# Design review: a nanobody against a bacterial DUF2384 protein

A helical phenylalanine, flanked by a methionine and an arginine, gives this site its character: a greasy surface with charge at its edge. The target is a bacterial DUF2384 domain-containing protein, possibly a single domain of it, and the binder is a 125-residue nanobody. All structures and binding outcomes here come from computation, not experiment.

Target sequence: MDFNPHIMRDIFDKAAALHNGDKDKASEWMTSPNADFNGYAPLNICKPYEGAVKVDQYLTHKLAQKNNR

Starting nanobody: EVQLLESGGGLVQPGGSLRLSCAASGRTDSIYLMGWFRQAPGKGREFVATILTFVDEAYYGDSVKGRFTISRDNSKNTAYLQMNSLRAEDTAVYYCAAATTTTGKRSRPSGYNYWGQGTQVTVSS

Predicted structure:
């Protein structure tokens, strides 16, 4: 399945924001196994649109937590 | 499996330009990084440029910023490296590389699990 370009841009921008604008760390996060996604890399979760929605919601929540600090 | 085929290498004078192409075939739908490394004699593979396919974000090594441009065609199966203002120190074998499932960094060879055979670029008067 192909990535949806609009949600993937939002996801990448949120991942970069979580890493203080560091796009290197954002791309590493997207492609690294992640326990919060049952050991899958977030990018692999994003291939179906419903998976991308879950990653987007996860990042929105993490950014809210970070900003409350 | 992914196969990568480079073309466009050759001999060019300092200040000149070349355009490298990398055609991907096989299971290309999983490629999330597609890029270029280079290796001069007696040196390791140096990061040149890569593109994150899902957002078309380009990244460059410090030695080539402002002179080289990476792009992809609309088919997403071919990456290009436009090399301008070439210098003698750009002489190297240029390798196309792709990543599908690896966990390495995009600026390191270990981040890529498919490699082309290389194309020689020689910058000489």
């Amino acid at each position: 399945m192909d990535f949806n370009p609009h949600i993937m841009r939002d996801i990448f921008d949120k991942a970069a924001a979580l890493h203080n604008g560091d796009k290197d760390k954002a791309s590493e996060w997207m492609t690294s196994p992640n326990a919060d996604f049952n050991g899958y890399a977030p990018l692999n979760i994003c291939k179906p649109y419903e998976g991308a929605v879950k990653v987007d919601q996860y990042l929105t929540h993490k950014l809210a937590q970070k900003n409350n600090r | 499996e992914v196969q990568l085929l480079e073309s466009g290498g050759g001999l060019v004078q300092p200040g000149g330009s070349l355009r490298l192409s990398c055609a991907a075939s096989g299971r290309t739908d999983s490629i999330y990084l597609m890029g270029w490394f280079r290796q001069a004699p007696g040196k390791g593979r140096e990061f040149v440029a890569t593109i994150l396919t899902f957002v078309d974000e380009a990244y460059y090594g410090d030695s080539v910023k402002g002179r080289f441009t990476i792009s992809r065609d609309n088919s997403k199966n071919t990456a290009y490296l436009q090399m301008n203002s070439l210098r003698a120190e750009d002489t190297a074998v240029y390798y196309c590389a792709a990543a599908t499932t690896t966990t390495g960094k995009r600026s390191r060879p270990s981040g890529y699990n498919y490699w082309g055979q290389g194309t020689q670029v020689t910058v000489s008067s």

Residues are numbered sequentially along each chain, not by an antibody scheme. At the start, the binder's CDR2 gathers around that phenylalanine, target F12, touching it with L52, F54 and V55. Binder E57 forms salt bridges with target R9 and K23, and binder Y59 leans on K23. From CDR1, Y32 meets target T31 and L43, while from CDR3, R106 pairs with target D24.

Each round makes one substitution in the template, meaning the best design so far.

## 1. V55D

The binder bearing V55D is predicted to engage the target far less tightly than the template does. In CDR2, V55 nestles against target M8, R9 and F12, and its backbone hydrogen-bonds to R9. With aspartate, no reliable pose emerges. Burying a carboxylate beside methionine and phenylalanine probably costs more than the nearby arginine can repay.

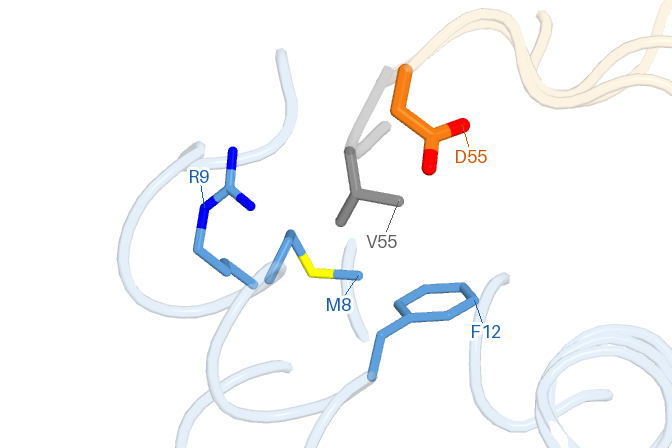
V55D beside target M8, R9 and F12, with the old side chain gray, the new one orange and target residues blue. In every panel, a dashed line is a polar contact in that particular model; only those that persist from model to model count as bonds in the text.

## 2. S30A

When S30A is introduced into the template, predicted binding is left essentially unchanged. This CDR1 serine only grazes target K47, and alanine makes no lasting contact. The hydroxyl appears to contribute little, and the template keeps serine.

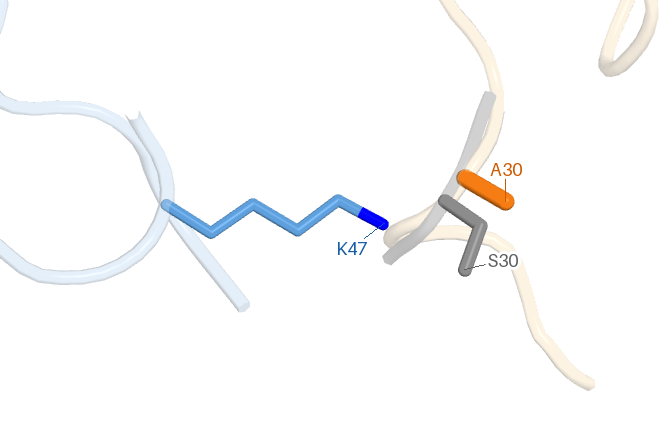
S30A with target K47.

## 3. T102S

In the T102S variant, the modelled interaction is preserved. The CDR3 threonine brushes target T31, whereas serine hydrogen-bonds to that residue's backbone. A new bond can roughly break even, since both partners must give up bonds to water. The starting design remains the template.

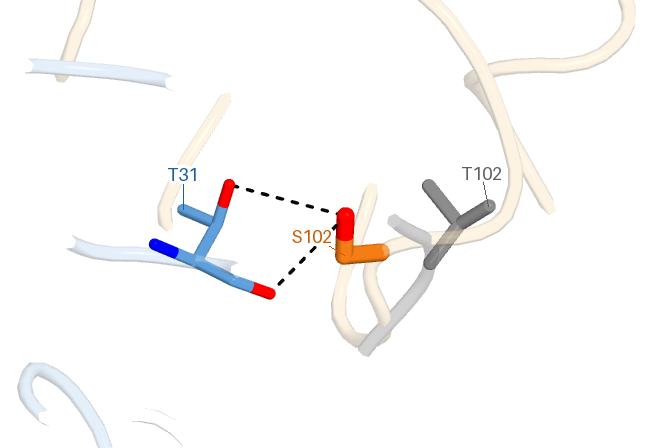
T102S near target T31.

## 4. T102V

The binder bearing T102V is expected to engage the target more tightly than the template does. Where threonine hardly reaches target T31, valine settles against T31, L43 and N44, with a backbone hydrogen bond to N44. Trading a hydroxyl for a methyl plausibly suits the leucine's surroundings.

The pose also shifts. Binder R27 forms a salt bridge with target D2, binder D29 touches D2, and the backbone of binder T100 bonds to target K47. Meanwhile, binder Y32, F54 and V55 let go of target T31, L43 and M8, respectively. The gain may belong to this whole rearrangement. V102 enters the template.

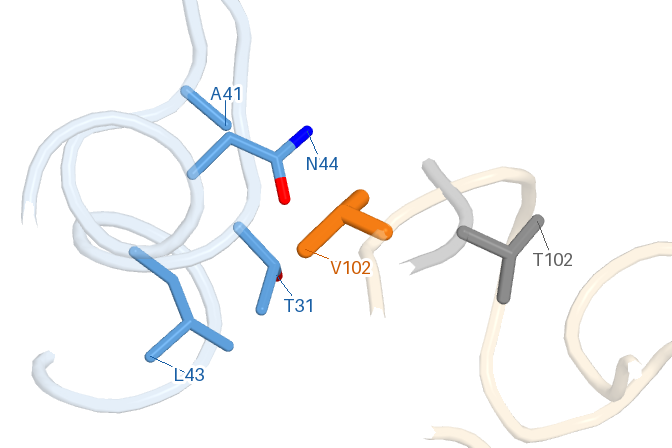
T102V with target T31, A41, L43 and N44, the old binder overlaid on the new pose.

## 5. F54L

When F54L is introduced, predicted binding is greatly weakened. The CDR2 phenylalanine spans target F3, M8 and F12, while leucine retains the two aromatic partners but loses M8. Hydrophobicity alone seems insufficient here, and the ring's reach and flat face probably matter. F54 stays.

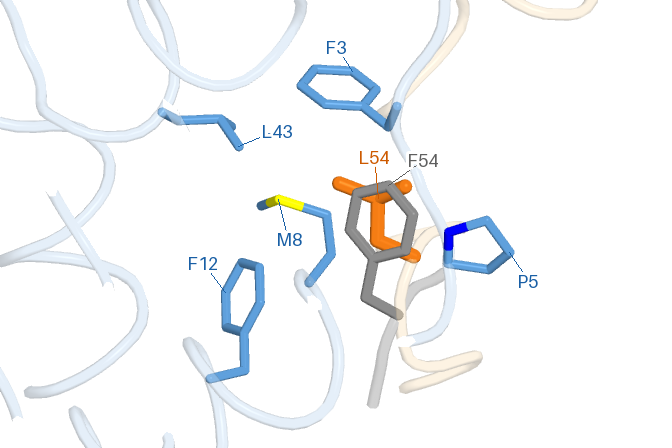
F54L among target F3, P5, M8, F12 and L43.

## 6. S30L

In the S30L variant, the computed interaction is weakened. Serine now skims target D2 and F3, whereas leucine only brushes K47. Binder F54 regains target L43 and binder V55 regains target R9, but the contacts of binder R27 and D29 with D2 disappear, as does the bond from binder T100 to K47. The larger side chain may unsettle the template's pose, so it is dropped.

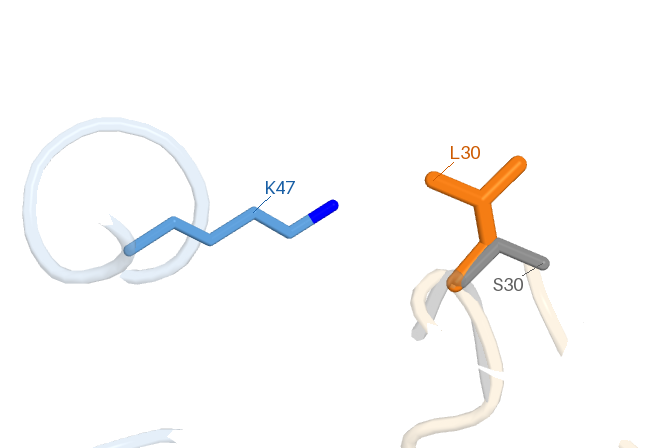
S30L and target K47, with the old binder superimposed on the new pose.

## 7. Y59I

The binder bearing Y59I is predicted to hold the target less tightly than the template does. The CDR2 tyrosine lightly touches target K23, D24 and S27, while isoleucine presses against D24, an awkward partner for a hydrocarbon. Binder F54 trades target F12 for L43 and binder V55 recovers target R9, but binder R27 and D29 lose target D2. Either the local mismatch or the wider losses could be responsible. Tyrosine remains.

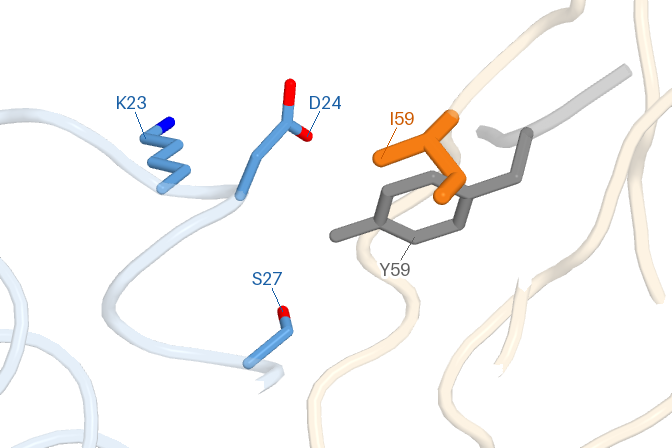
Y59I beside target K23, D24 and S27.

## 8. V102H

When V102H is introduced, modelled binding is improved. Valine's contacts with target T31, L43 and N44 give way to histidine lying against target E28, a reasonable neighbour for a polar ring.

The pose moves again, giving up the links to target D2 and K47 from round 4. Binder Y32, F54 and V55 recover target T31, L43 and M8, respectively. Valine and histidine thus seem to help through different poses, rather than through one shared chemistry. H102 is carried forward.

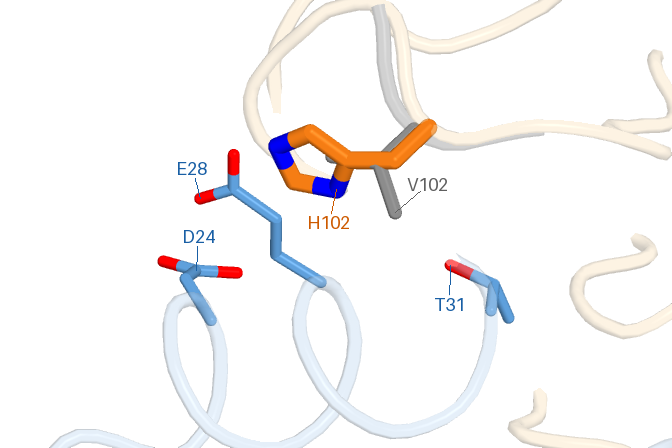
V102H with target D24, E28 and T31, the old binder laid over the new pose.

## 9. L52P

In the L52P variant, the predicted interaction is weakened. The CDR2 leucine rests on target F12, and proline finds no steady partner. Binder E57 picks up F12 and the backbone of binder D56 bonds to target R9, while binder V55 loses target M8. Proline probably lacks the reach to cover F12 and may also constrain the loop. Leucine is retained.

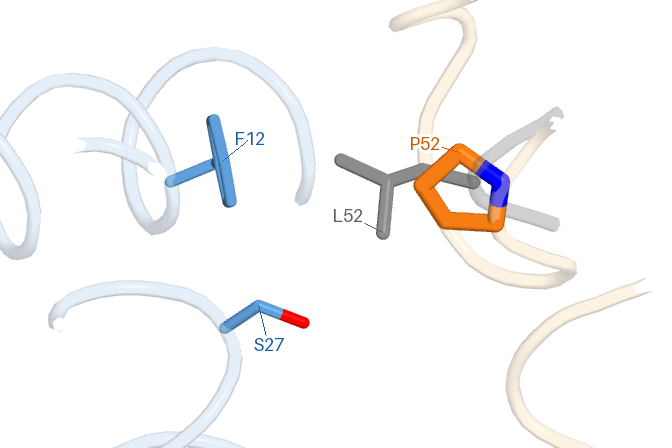
L52P near target F12 and S27.

## 10. R106I

The binder bearing R106I is expected to engage the target much less tightly than the template does. The CDR3 arginine forms a salt bridge with target D24, which isoleucine scarcely reaches. A short, neutral side chain presumably leaves the carboxylate without its partner. The template is unchanged.

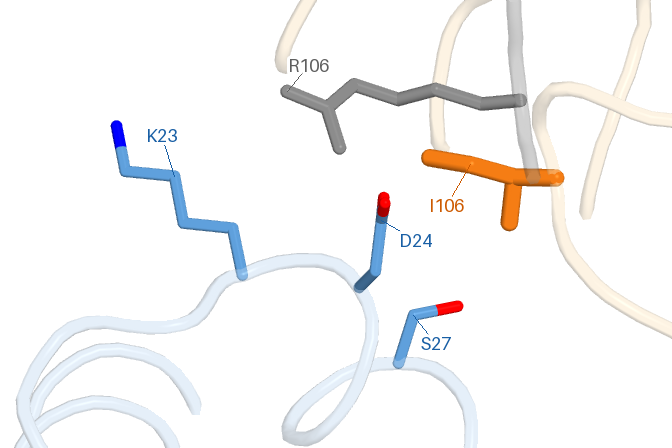
R106I with target K23, D24 and S27.

## 11. Y59S

When Y59S is introduced, computed binding is left about where it was. Tyrosine lies along target K23 in this template, while serine has no persistent contact. The ring therefore looks dispensable, though with no gain the template keeps it.

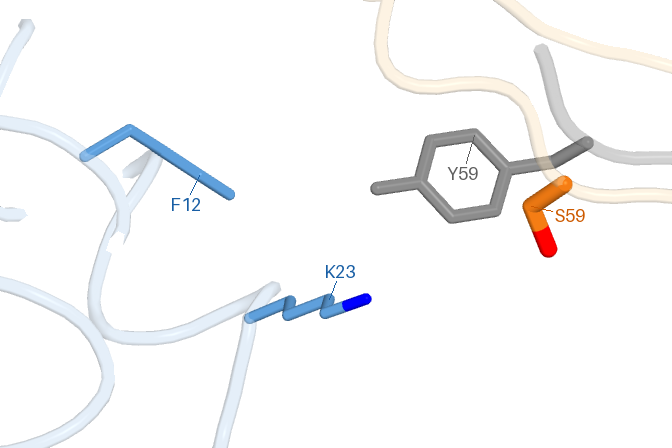
Y59S near target F12 and K23.

## 12. L52S

In the L52S variant, the modelled interaction is severely weakened. Leucine's contact with target F12 is lost, and the binder can no longer be placed with confidence. Together with proline in round 9, this suggests that F12 needs a sizeable nonpolar partner here, which a small polar residue is especially unable to supply. L52 stays.

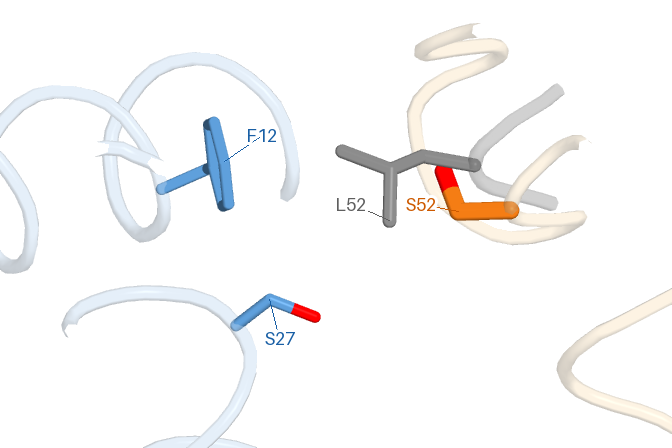
L52S with target F12 and S27.

## 13. R106L

The binder bearing R106L is predicted to grip the target less tightly than the template does. The salt bridge to target D24 is replaced by a hydrogen bond from the binder's backbone. That bond may explain why the loss is milder than with isoleucine, but it apparently cannot replace the charge pair. Arginine remains.

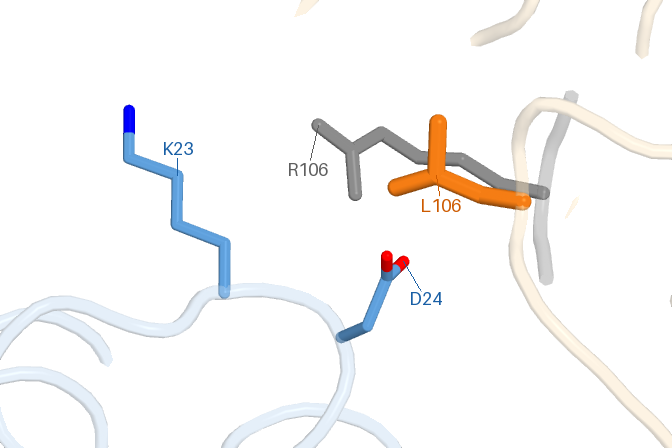
R106L beside target K23 and D24.

## 14. V55P

When V55P is introduced, predicted binding is sharply weakened. Valine fits against target M8, R9 and F12, whereas the proline variant has no dependable pose. Proline is nonpolar, but it removes the backbone NH and restricts the loop's geometry. Taken with aspartate, it suggests that this position needs both hydrophobic contact and a suitable backbone. V55 is kept.

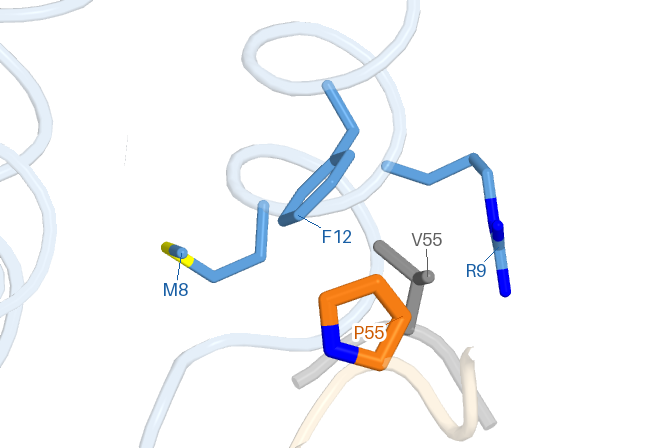
V55P against target M8, R9 and F12.

## 15. Y59L

In the Y59L variant, the computed interaction is strengthened. Tyrosine's contact with target K23 goes, and leucine makes no steady contact of its own. Elsewhere, binder E57 meets target F12, and the backbones of binder D56 and R106 bond to target R9 and D24, respectively. Binder V55 loses target M8.

The benefit is probably indirect, arising as neighbours settle. Removing the ring is not enough, since serine changes little and isoleucine, in an earlier template, is predicted to weaken binding. The contacts do not fully explain the preference for leucine. L59 joins the template.

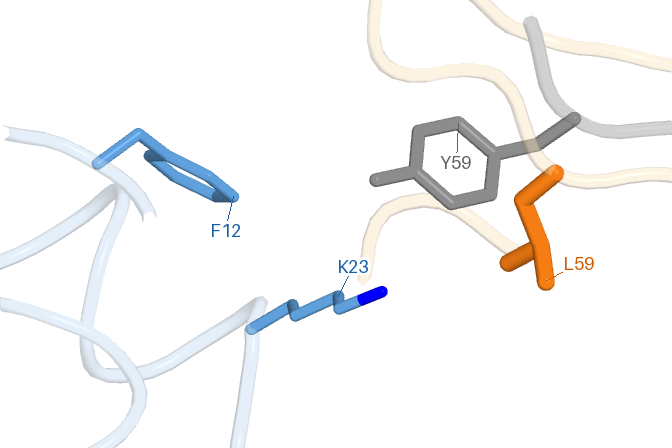
Y59L near target F12 and K23.

## 16. R106Y

The binder bearing R106Y is expected to engage the target far less tightly than the template does. Like arginine, tyrosine lies against target D24 and bonds to it through the backbone, but the salt bridge is gone. Binder V55 recovers target M8, while binder D56 and E57 lose their new contacts with target R9 and F12. Every neutral replacement tried points to the positive charge as the likely requirement. R106 stays.

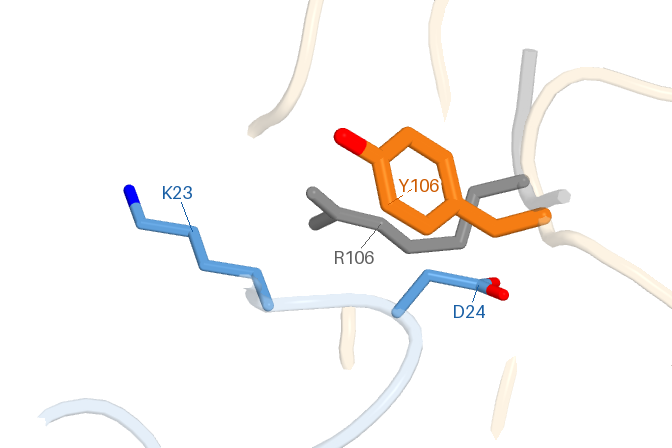
R106Y with target K23 and D24.

## 17. Y32K

When Y32K is introduced, modelled binding is improved. The CDR1 tyrosine touches target T31, while lysine reaches both T31 and L43. It forms no salt bridge, so its flexible hydrocarbon stem may be what fits. Binder F54 and H102 also gain target T31, while giving up target F12 and E28, respectively, and binder L52 gains target S27. The interface appears to close around T31, and K32 is adopted.

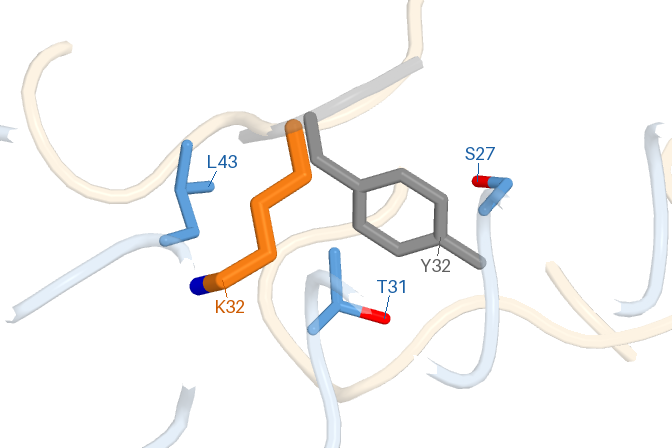
Y32K with target S27, T31 and L43.

## 18. D56L

In the D56L variant, the predicted interaction is greatly weakened. Both residues at this CDR2 position bond to target R9 through the backbone, so the local contact does not explain the loss. In CDR3, H102 leaves target T31 and S32 for E28, and T103 loses a bond to the backbone of target E28 while gaining one to target S27. Aspartate may support the loop's shape or complement R9 electrostatically. It is retained.

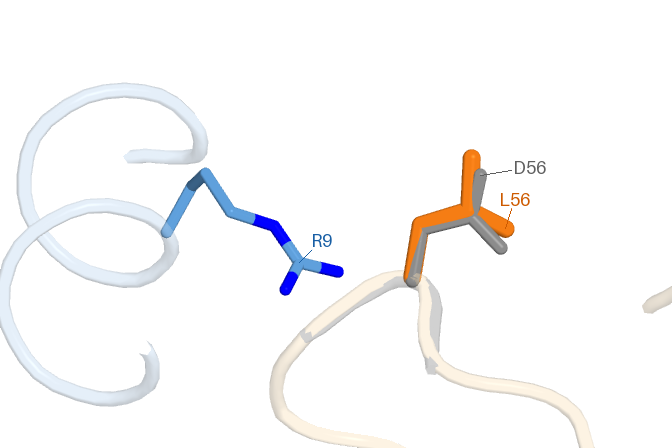
D56L beside target R9.

## 19. D56S

The binder bearing D56S is predicted to engage the target less tightly than the template does. The backbone bond to target R9 fades to a glancing touch. Binder H102 and T103 gain bonds to target S32 and S27, respectively, but H102 loses target T31, T103 its bond to the backbone of target E28, and binder R106 its backbone bond to target D24. Serine may preserve the loop better than leucine does, yet neither supplies the negative charge. D56 stays.

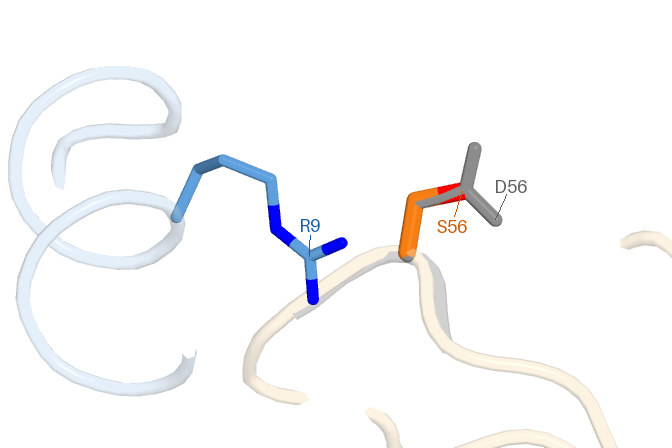
D56S beside target R9.

## What this target wants

The best design is the template from round 17, which differs from the start by Y32K, Y59L and T102H. It is predicted to bind far better than the starting nanobody, with a confidently modelled interface.

Final nanobody: EVQLLESGGGLVQPGGSLRLSCAASGRTDSIKLMGWFRQAPGKGREFVATILTFVDEALYGDSVKGRFTISRDNSKNTAYLQMNSLRAEDTAVYYCAAATTHTGKRSRPSGYNYWGQGTQVTVSS

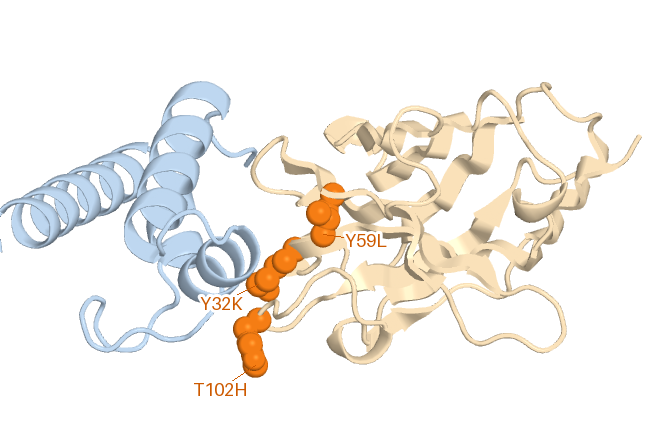
The whole final complex, with the target pale blue, the binder pale orange and side chains that differ from the start shown as orange spheres.

The predictions favor a hydrophobic centre in CDR2. Binder L52 covers target F12 and S27, and V55 meets target R9 and F12. The aromatic ring of binder F54 spans target F3, M8, M30, T31 and L43. Shrinking 52 or 54, putting a negative charge at 55, or placing proline at 52 or 55 is disfavored.

Around that centre, the predictions favor complementary charge. Arginine at binder 106 pairs with target D24, and nonpolar or aromatic replacements fall short even when they keep a backbone bond. Aspartate is preferred at binder 56, near target R9, although its modelled bond uses the backbone. Binder E57 forms salt bridges with target R9 and K23, and binder K105 with target D24. Binder T103 hydrogen-bonds to target S27, E28 and T31. These last three binder positions are untested by substitution.

Near target T31, the predictions favor lysine at binder 32 and histidine at 102, with the caution that changes at 102 can move the whole pose. Leucine is the preferred residue at binder 59 despite making no steady contact, and binder 30 is best left small.